# Mutating a nanobody against a CENP-V/GFA protein

The surface this nanobody covers is a patch of strands and an adjoining loop on a CENP-V/GFA domain-containing protein from Gammaproteobacteria. It mixes aromatic side chains and leucines with charged residues and exposed backbone.

Target sequence: MNTGSCLCGKVTYQIKGALGDVRYCYCETCRKASGSAFSANAKIPQQHFTLLRGWESLSRYESRPGKYRYFCSCCGSPIYVTVREEPDLVRVRLGGLNFEPETAITAHMWVDEKPLWHVIHDDPPQYPDVYDGSLD

Starting nanobody: QVQLQESGGGLVQAGGSLRLSCAASAAIFRTYIMGWYRQAPGKERAAAAAALPDGVIFAADSVKGRFTISRDNAKNTVYLQMNSLKPEDTAVYYCAAKSLRIGGPSYWGQGTQVTVSS

A model of the two together, with the target as the first chain:
């Protein structure tokens, strides 16, 4: 059973199927939302993401029109993001996973906004912004 | 004025089905989590199912496979389809709308009685 949770455990979810491509995003909004040099996320079909517990503890922040960042209101853990232009997808924040996905990182996005204190040491491609015309 | 309009309750034989409806204003429906709670006699109110505005859903273990929540965006209405009803499903069912903003309000319907006879 592939599950994830927030830090306090109030919000839990299940992920069906493979995560597919895992991407790191270095844009300023992702850094501030995650408290890190980057966010690690994967787009999955909405039907593959199911809440198991704690929906009452979810809140969201609209970081730009139509982009919603969901988090646990008790402990602040980021959970997932939705974008209005991609209504059938959710972007899962990988830090909450309670399992090891079989997927490796496939790209570094928004490297032009990467902080100087962080160094990328692996081989996947680095893009100054988005690499395939997808929404941020 | 926030008002949640529940309908569809009633008396049904065990094994039967009911469909609850809850209509809300477009503003509430578009931006709030819409959910169903139930309160059985002598018990605390508990969440049965919920649907987020993006379509992500929750269903309690006690109702999984029997109850299905769905949203009709054209009618600003959330439905709870209740199949294979059991006497222990007897409760007052409340529609609720919970804000996704920090510190935002929650709204409750007046409740609709569901009674499952054996």
């Amino acid at each position: 059973m592939n599950t994830g949770s927030c830090l306090c455990g109030k919000v839990t979810y299940q992920i069906k199927g493979a995560l597919g491509d895992v991407r790191y995003c270095y844009c300023e909004t992702c850094r501030k939302a995650s408290g890190s040099a980057f966010s690690a996320n994967a787009k999955i079909p909405q039907q593959h993401f199911t809440l198991l517990r704690g929906w009452e503890s979810l809140s969201r922040y609209e970081s730009r029109p139509g982009k919603y960042r969901y988090f646990c209101s008790c402990c602040g853990s980021p959970i997932y993001v939705t974008v209005r232009e991609e209504p059938d997808l959710v972007r899962v924040r990988l830090g909450g996973l309670n399992f090891e996905p079989e997927t490796a990182i496939t790209a570094h996005m928004w490297v032009d906004e990467k902080p100087l204190w962080h160094v990328i040491h692996d081989d996947p491609p680095q893009y100054p912004d988005v690499y395939d015309g997808s929404l941020d | 004025q926030v008002q949640l309009q529940e309908s569809g309750g009633g008396l049904v034989q065990a094994g039967g089905s009911l469909r609850l409806s809850c209509a809300a204003s477009a503003a509430i429906f578009r931006t709030y989590i819409m959910g169903w709670y139930r309160q059985a006699p002598g018990k605390e109110r508990a969440a049965a199912a919920a649907a987020l505005p993006d379509g992500v859903i929750f269903a309690a273990d006690s109702v999984k496979g029997r109850f299905t929540i769905s949203r009709d965006n054209a009618k600003n209405t959330v439905y709870l389809q209740m199949n294979s009803l059991k006497p222990e499903d007897t409760a007052v069912y409340y529609c609720a709308a919970k804000s996704l903003r920090i510190g935002g309000p929650s709204y409750w319907g007046q409740g609709t009685q569901v009674t499952v006879s054996s």

Numbering runs sequentially along each chain, with no antibody scheme. At the start, the binder's I33, Y37, A47, A50, F58 and K98 surround W55 in the target's loop, while CDR2 and CDR3 meet the strands around target L51, R60 and Y70.

Everything here, structures and binding outcomes alike, is predicted by computer rather than measured. Mutations are always in the binder, and each variant is compared with the parent sequence, the best design up to that point.

1. What do K98→F and L100→V do to CDR3? K98 lies against target W55 and E56 and hydrogen-bonds to the E56 backbone. L100 touches target L58, S59, R60 and Y70, pairing backbones with R60. The variant is predicted to be very damaging, and the model cannot place it reliably. Phenylalanine has no side-chain hydrogen-bond donor and valine has less reach than leucine, so either could be responsible.

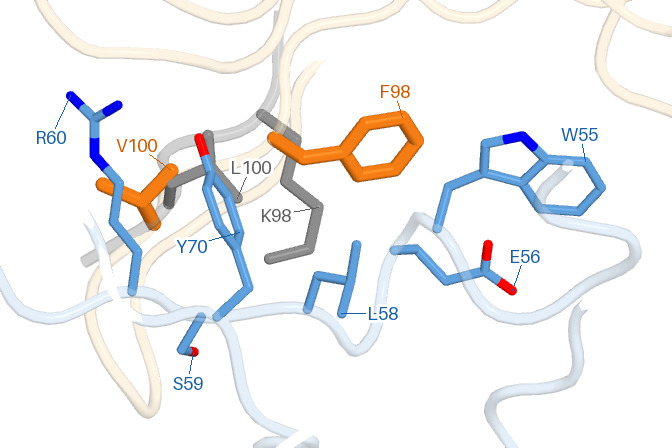
K98→F and L100→V near target W55, E56, R60 and Y70, with old side chains in gray, new ones in orange and target residues in blue. Dashes in these pictures mark polar contacts in a single prediction; the description keeps to bonds found in a majority of the models.

2. How does L52→Y fare alongside L100→G? The binder's L52, in CDR2, rests on target Y70, as does L100 from CDR3. The prediction is severe damage, with no dependable binding pose. Glycine removes a well-connected side chain and loosens the loop, while tyrosine may crowd its neighbors.

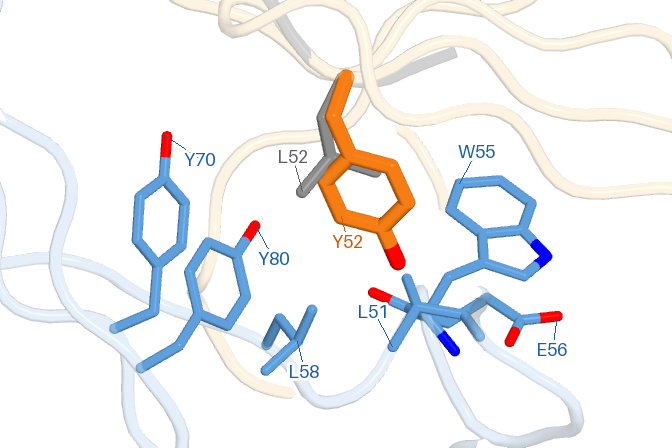
L52→Y overlaid on the parent's pose, near target L51, L58, Y70 and Y80.

3. What happens when F58→I removes one ring and I102→Y adds another? F58 in CDR2 contacts target L52 and W55, and I102 in CDR3 contacts target S59, F71 and S73. The pair is predicted to be tolerated, but with no real gain the parent stays. I58 meets target L51 and W55, and Y102 keeps F71 and S73. The binder's Y37 also gains a hydrogen bond to W55, and its L52 reaches target L51. Hydrophobic coverage seems to be rearranged more than increased.

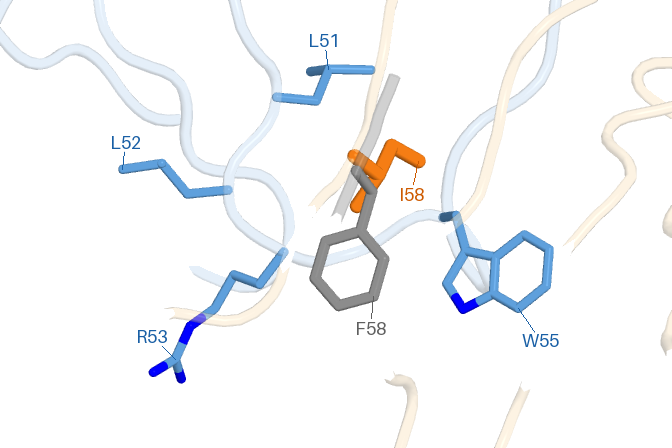
F58→I beside target L51, L52, R53 and W55.

4. And if F58→I comes with D54→A? D54 in CDR2 hydrogen-bonds to target Y70 and Y80, touches T82 and makes a backbone hydrogen bond to Q46, while F58 lies on target L52 and W55. This combination is predicted to be highly damaging and yields no convincing complex. Since I58 was accommodated in variant 3, suspicion falls on alanine, whose side chain cannot bond to the tyrosine hydroxyls.

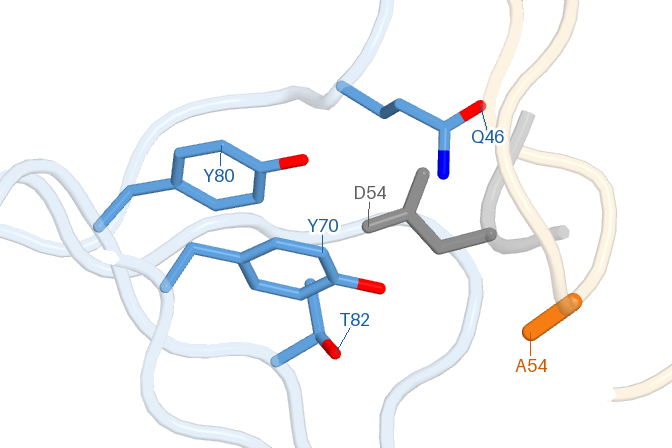
D54→A overlaid on the parent's pose, among target Q46, Y70, Y80 and T82.

5. What about R30→K with S106→A? R30 in CDR1 only grazes target R60, and S106 in CDR3 has no consistent contact. Both together are predicted to be neutral, and neither is kept. K30 grazes R60 in the same way and A106 stays out of contact, as might be expected of mild changes at the periphery.

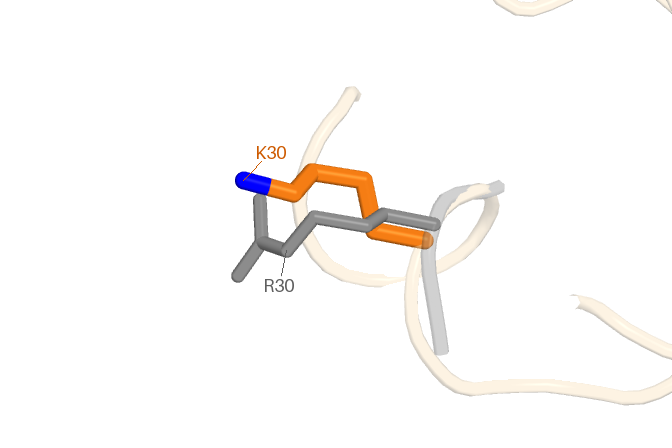
R30→K, with no target residue near enough to be drawn.

6. Can D54→I and I102→N trade polarity between two loops? D54 bonds to target Y70 and Y80, and I102 leans on target S59, F71 and S73. The exchange is predicted to be strongly damaging, leaving the binder's position uncertain. It plausibly mismatches both sites, setting a hydrocarbon against hydroxyls and an amide against the F71 ring.

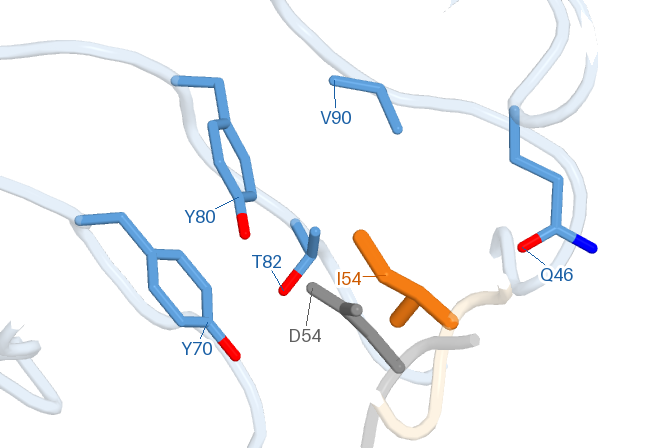
D54→I among target Q46, Y70, Y80, T82 and V90.

7. How does CDR2 take D54→T and I57→L? D54 engages the two target tyrosines, while I57 pairs its backbone with target L51. Heavy damage is predicted, and no reliable pose emerges. Threonine can hydrogen-bond but lacks aspartate's charge. Leucine could still make the backbone bond, though losing isoleucine's preference for strand geometry may also cost something.

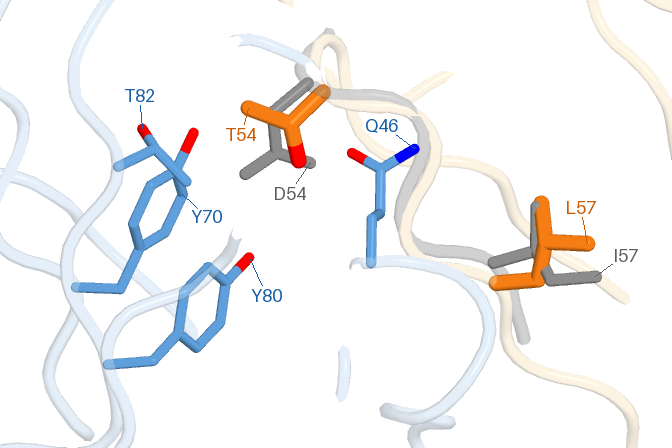
D54→T and I57→L, with target Q46, Y70, Y80 and T82.

8. What comes of A50→Y plus I102→R? A50 in CDR2 sits against target W55, and I102 against target S59, F71 and S73. The variant is predicted to be very damaging, with no trustworthy placement. Tyrosine may fill the space that W55 needs, and arginine brings a charge next to F71. Their effects cannot be separated here.

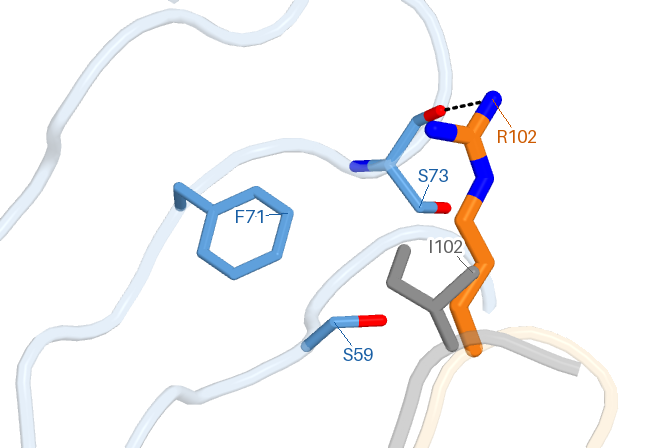
I102→R beside target S59, F71 and S73.

9. Does it matter if two isomers swap, as I57→L and L100→I? Both old residues pair backbones with the target, I57 with L51 and L100 with R60, and L100 also nestles against target L58, S59 and Y70. Despite the unchanged composition, the swap is predicted to be severely damaging, and the model finds no settled pose. Side-chain branching may matter at one or both sites, but there are no contacts to show which.

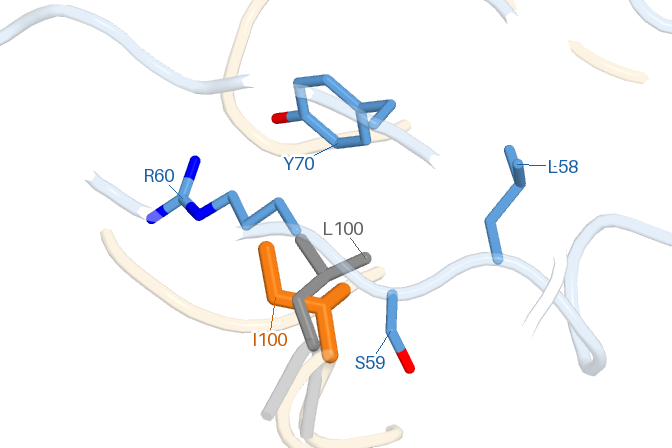
L100→I beside target L58, S59, R60 and Y70.

10. What follows from L52→T and D54→E? The binder's L52 rests on target Y70, and D54 bonds to target Y70, Y80 and Q46. This variant is predicted to be advantageous and becomes the parent sequence. E54 keeps the bonds to Q46 and Y70, loses the one to Y80 and forms a salt bridge with target R60. T52 only brushes target L58, Y70 and Y80, and the binder's V56 gains contact with Q46. Glutamate's extra carbon probably brings the charge within reach of R60, although T52 may contribute too.

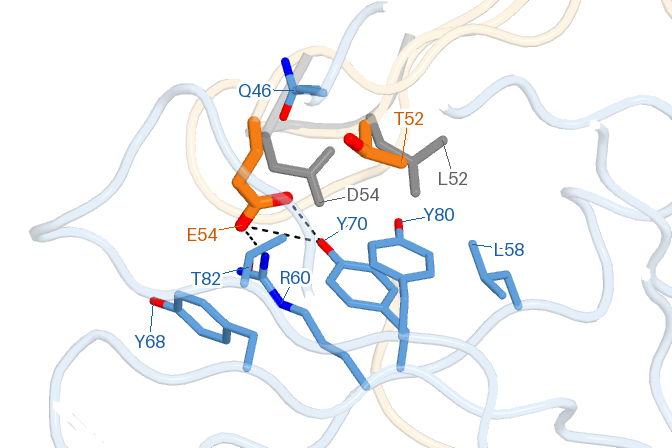
L52→T and D54→E near target Q46, L58, R60, Y70 and Y80.

11. How does this parent respond to E54→S and L100→V? Both old residues engage target R60 and Y70, E54 through its carboxylate and L100 through backbone pairing and packing. The shorter pair is predicted to be highly damaging, and the complex is no longer well defined. Serine cannot form the salt bridge and valine may fall short of Y70, likely weakening the same patch twice.

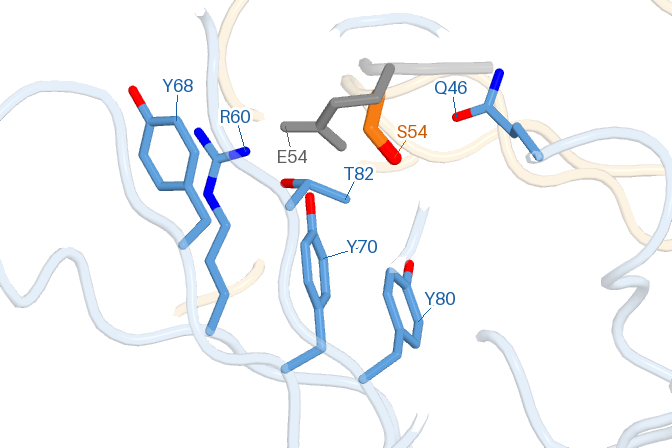
E54→S among target Q46, R60, Y68, Y70 and Y80.

12. What if those positions take E54→I and L100→S? E54 supplies the charge opposite target R60, and L100 covers target S59, R60 and Y70. The model again predicts major damage and offers no credible pose. The likely trouble is a nonpolar group where an acid fitted and a small polar one where leucine did.

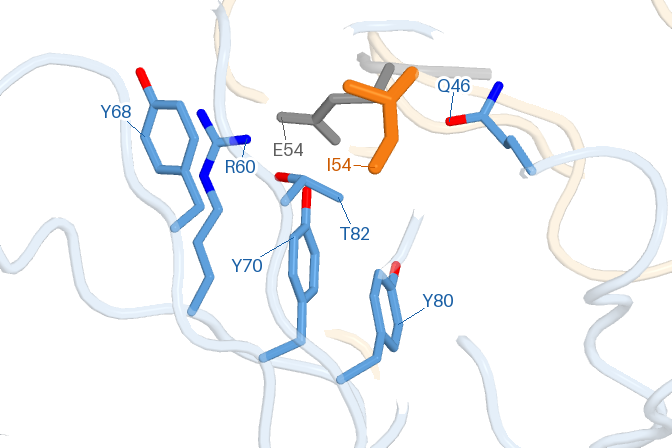
E54→I overlaid on the parent's pose, near target Q46, R60, Y70 and Y80.

13. Where do T31→V and K98→R lead? T31 in CDR1 hardly reaches target R60, while K98 touches target E56 and bonds to its backbone. The mutations are predicted to be tolerated, with too little difference to replace the parent. V31 remains marginal. R98 still touches E56 but bonds to the backbones of target W55 and L58, so arginine seems to exchange one workable arrangement for another.

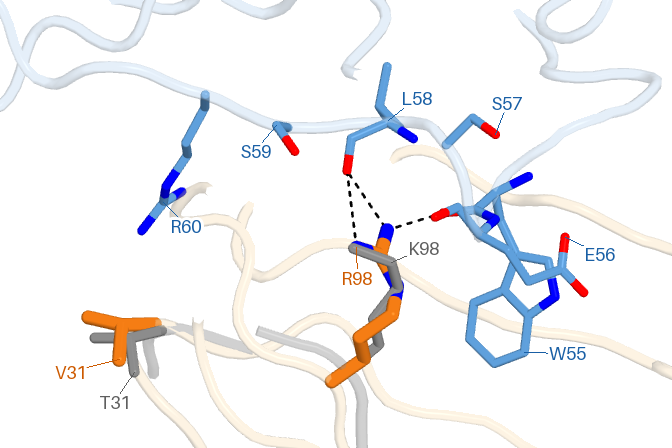
T31→V and K98→R, with target W55, E56, L58 and R60.

14. Can the acid move to CDR1, through T31→E and E54→I? T31 is at the fringe of target R60, whereas E54 forms a salt bridge with it and bonds to target Y70. The move is predicted to be very damaging, with no reliable pose. An acid at position 31 apparently cannot stand in for one held between R60 and Y70.

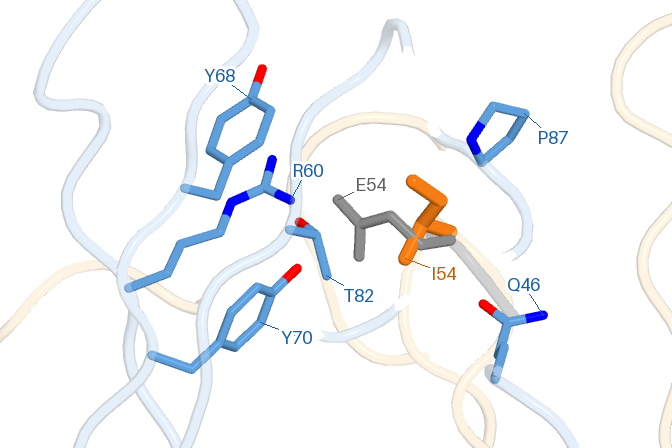
E54→I near target Q46, R60, Y68, Y70 and T82.

15. What do two aromatics, A50→F and E54→W, bring to CDR2? A50 borders target W55, and E54 sits among target Q46, R60, Y70 and T82. Severe damage is the prediction, and the binder has no clear placement. Tryptophan removes the acid, and phenylalanine, like tyrosine earlier, may crowd W55.

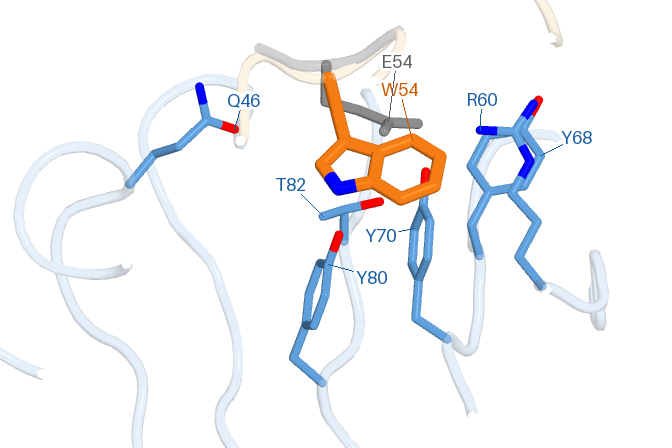
E54→W overlaid on the parent's pose, near target Q46, R60, Y70 and Y80.

16. How about G55→Y with F58→W? The binder's G55 in CDR2 skims target Q46, and F58 now covers target L51, L52 and W55. This pair is predicted to be damaging, though a pose survives. W58 keeps those contacts and adds a hydrogen bond to the target L52 backbone. Y55 still only skims Q46, and the binder's V56 loses its contact there. The contacts do not fully explain the decline, but replacing glycine may strain the CDR2 turn.

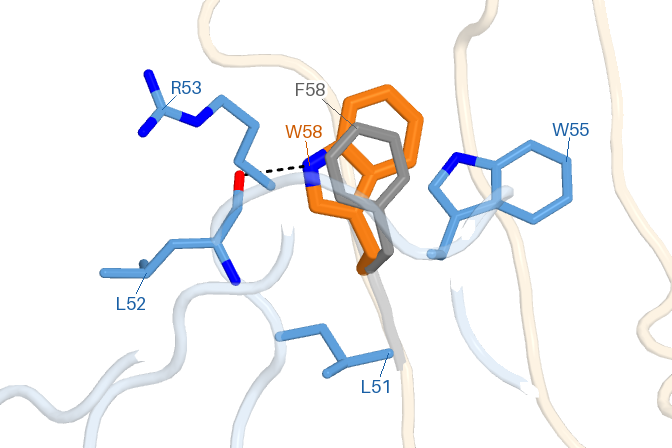
F58→W beside target L51, L52, R53 and W55.

17. What does F58→L do together with K98→R? F58 lies on target L51, L52 and W55, and K98 bonds to the target E56 backbone. The variant is predicted to be strongly advantageous and becomes the parent. The binder's L58 keeps target L51 and W55, while R98 lies against W55 and E56 and bonds to the backbones of target W55 and L58. Elsewhere, binder A59 pairs backbones with target L51, K64 bonds to target Q14 and Y37 meets target E56, though I102 leaves target S59. Leucine may let the binder settle closer along the L51 strand. R98 brought no gain in variant 13, which points to leucine or the combination, but F58→L is never tested alone.

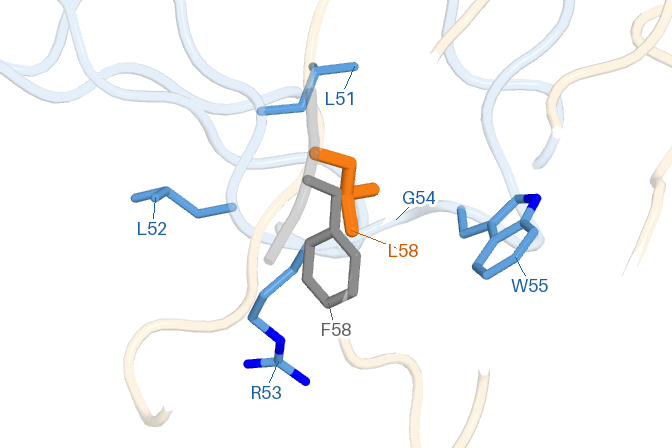
F58→L beside target L51, L52, G54 and W55.

Variant 17 is the best design overall, predicted to bind far better than the start. It carries L52→T, D54→E, F58→L and K98→R.

Final nanobody: QVQLQESGGGLVQAGGSLRLSCAASAAIFRTYIMGWYRQAPGKERAAAAAATPEGVILAADSVKGRFTISRDNAKNTVYLQMNSLKPEDTAVYYCAARSLRIGGPSYWGQGTQVTVSS

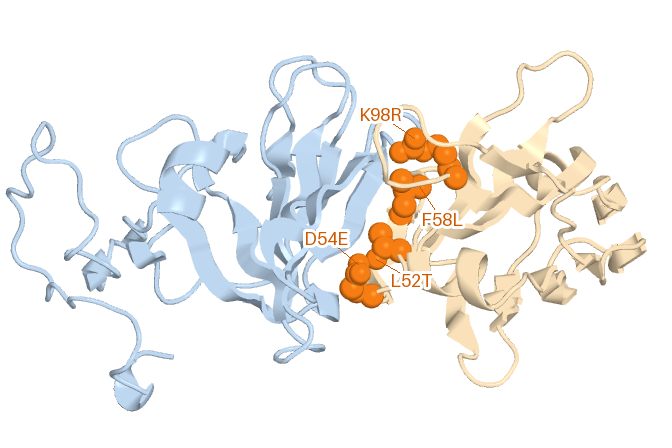
The final complex, with the target in pale blue, the binder in pale orange and side chains changed from the start as orange spheres.

The predictions favor a binder that encloses target W55 with I33, Y37, A47, A50, A96, a leucine at 58 and an arginine at 98 that also bonds to the target loop's backbone. They favor backbone pairing from I57 and A59 to target L51, with V56 packed alongside, and from L100 to target R60. Position 54 does best with an acid, preferably a glutamate reaching target R60 and Y70, here paired with T52. Position 102 suits a sizable hydrophobic side chain against target F71, while 30, 31 and 106 accept mild changes.

The predictions argue against losing the acid at 54, replacing L100, and placing aromatics at 50 or 98. I57→L, polar N or R at 102, L52→Y and the pair G55→Y and F58→W also appear only in poorer variants. Because every mutation comes with a partner, the warnings are firmest at 54 and 100, where the pattern repeats most often.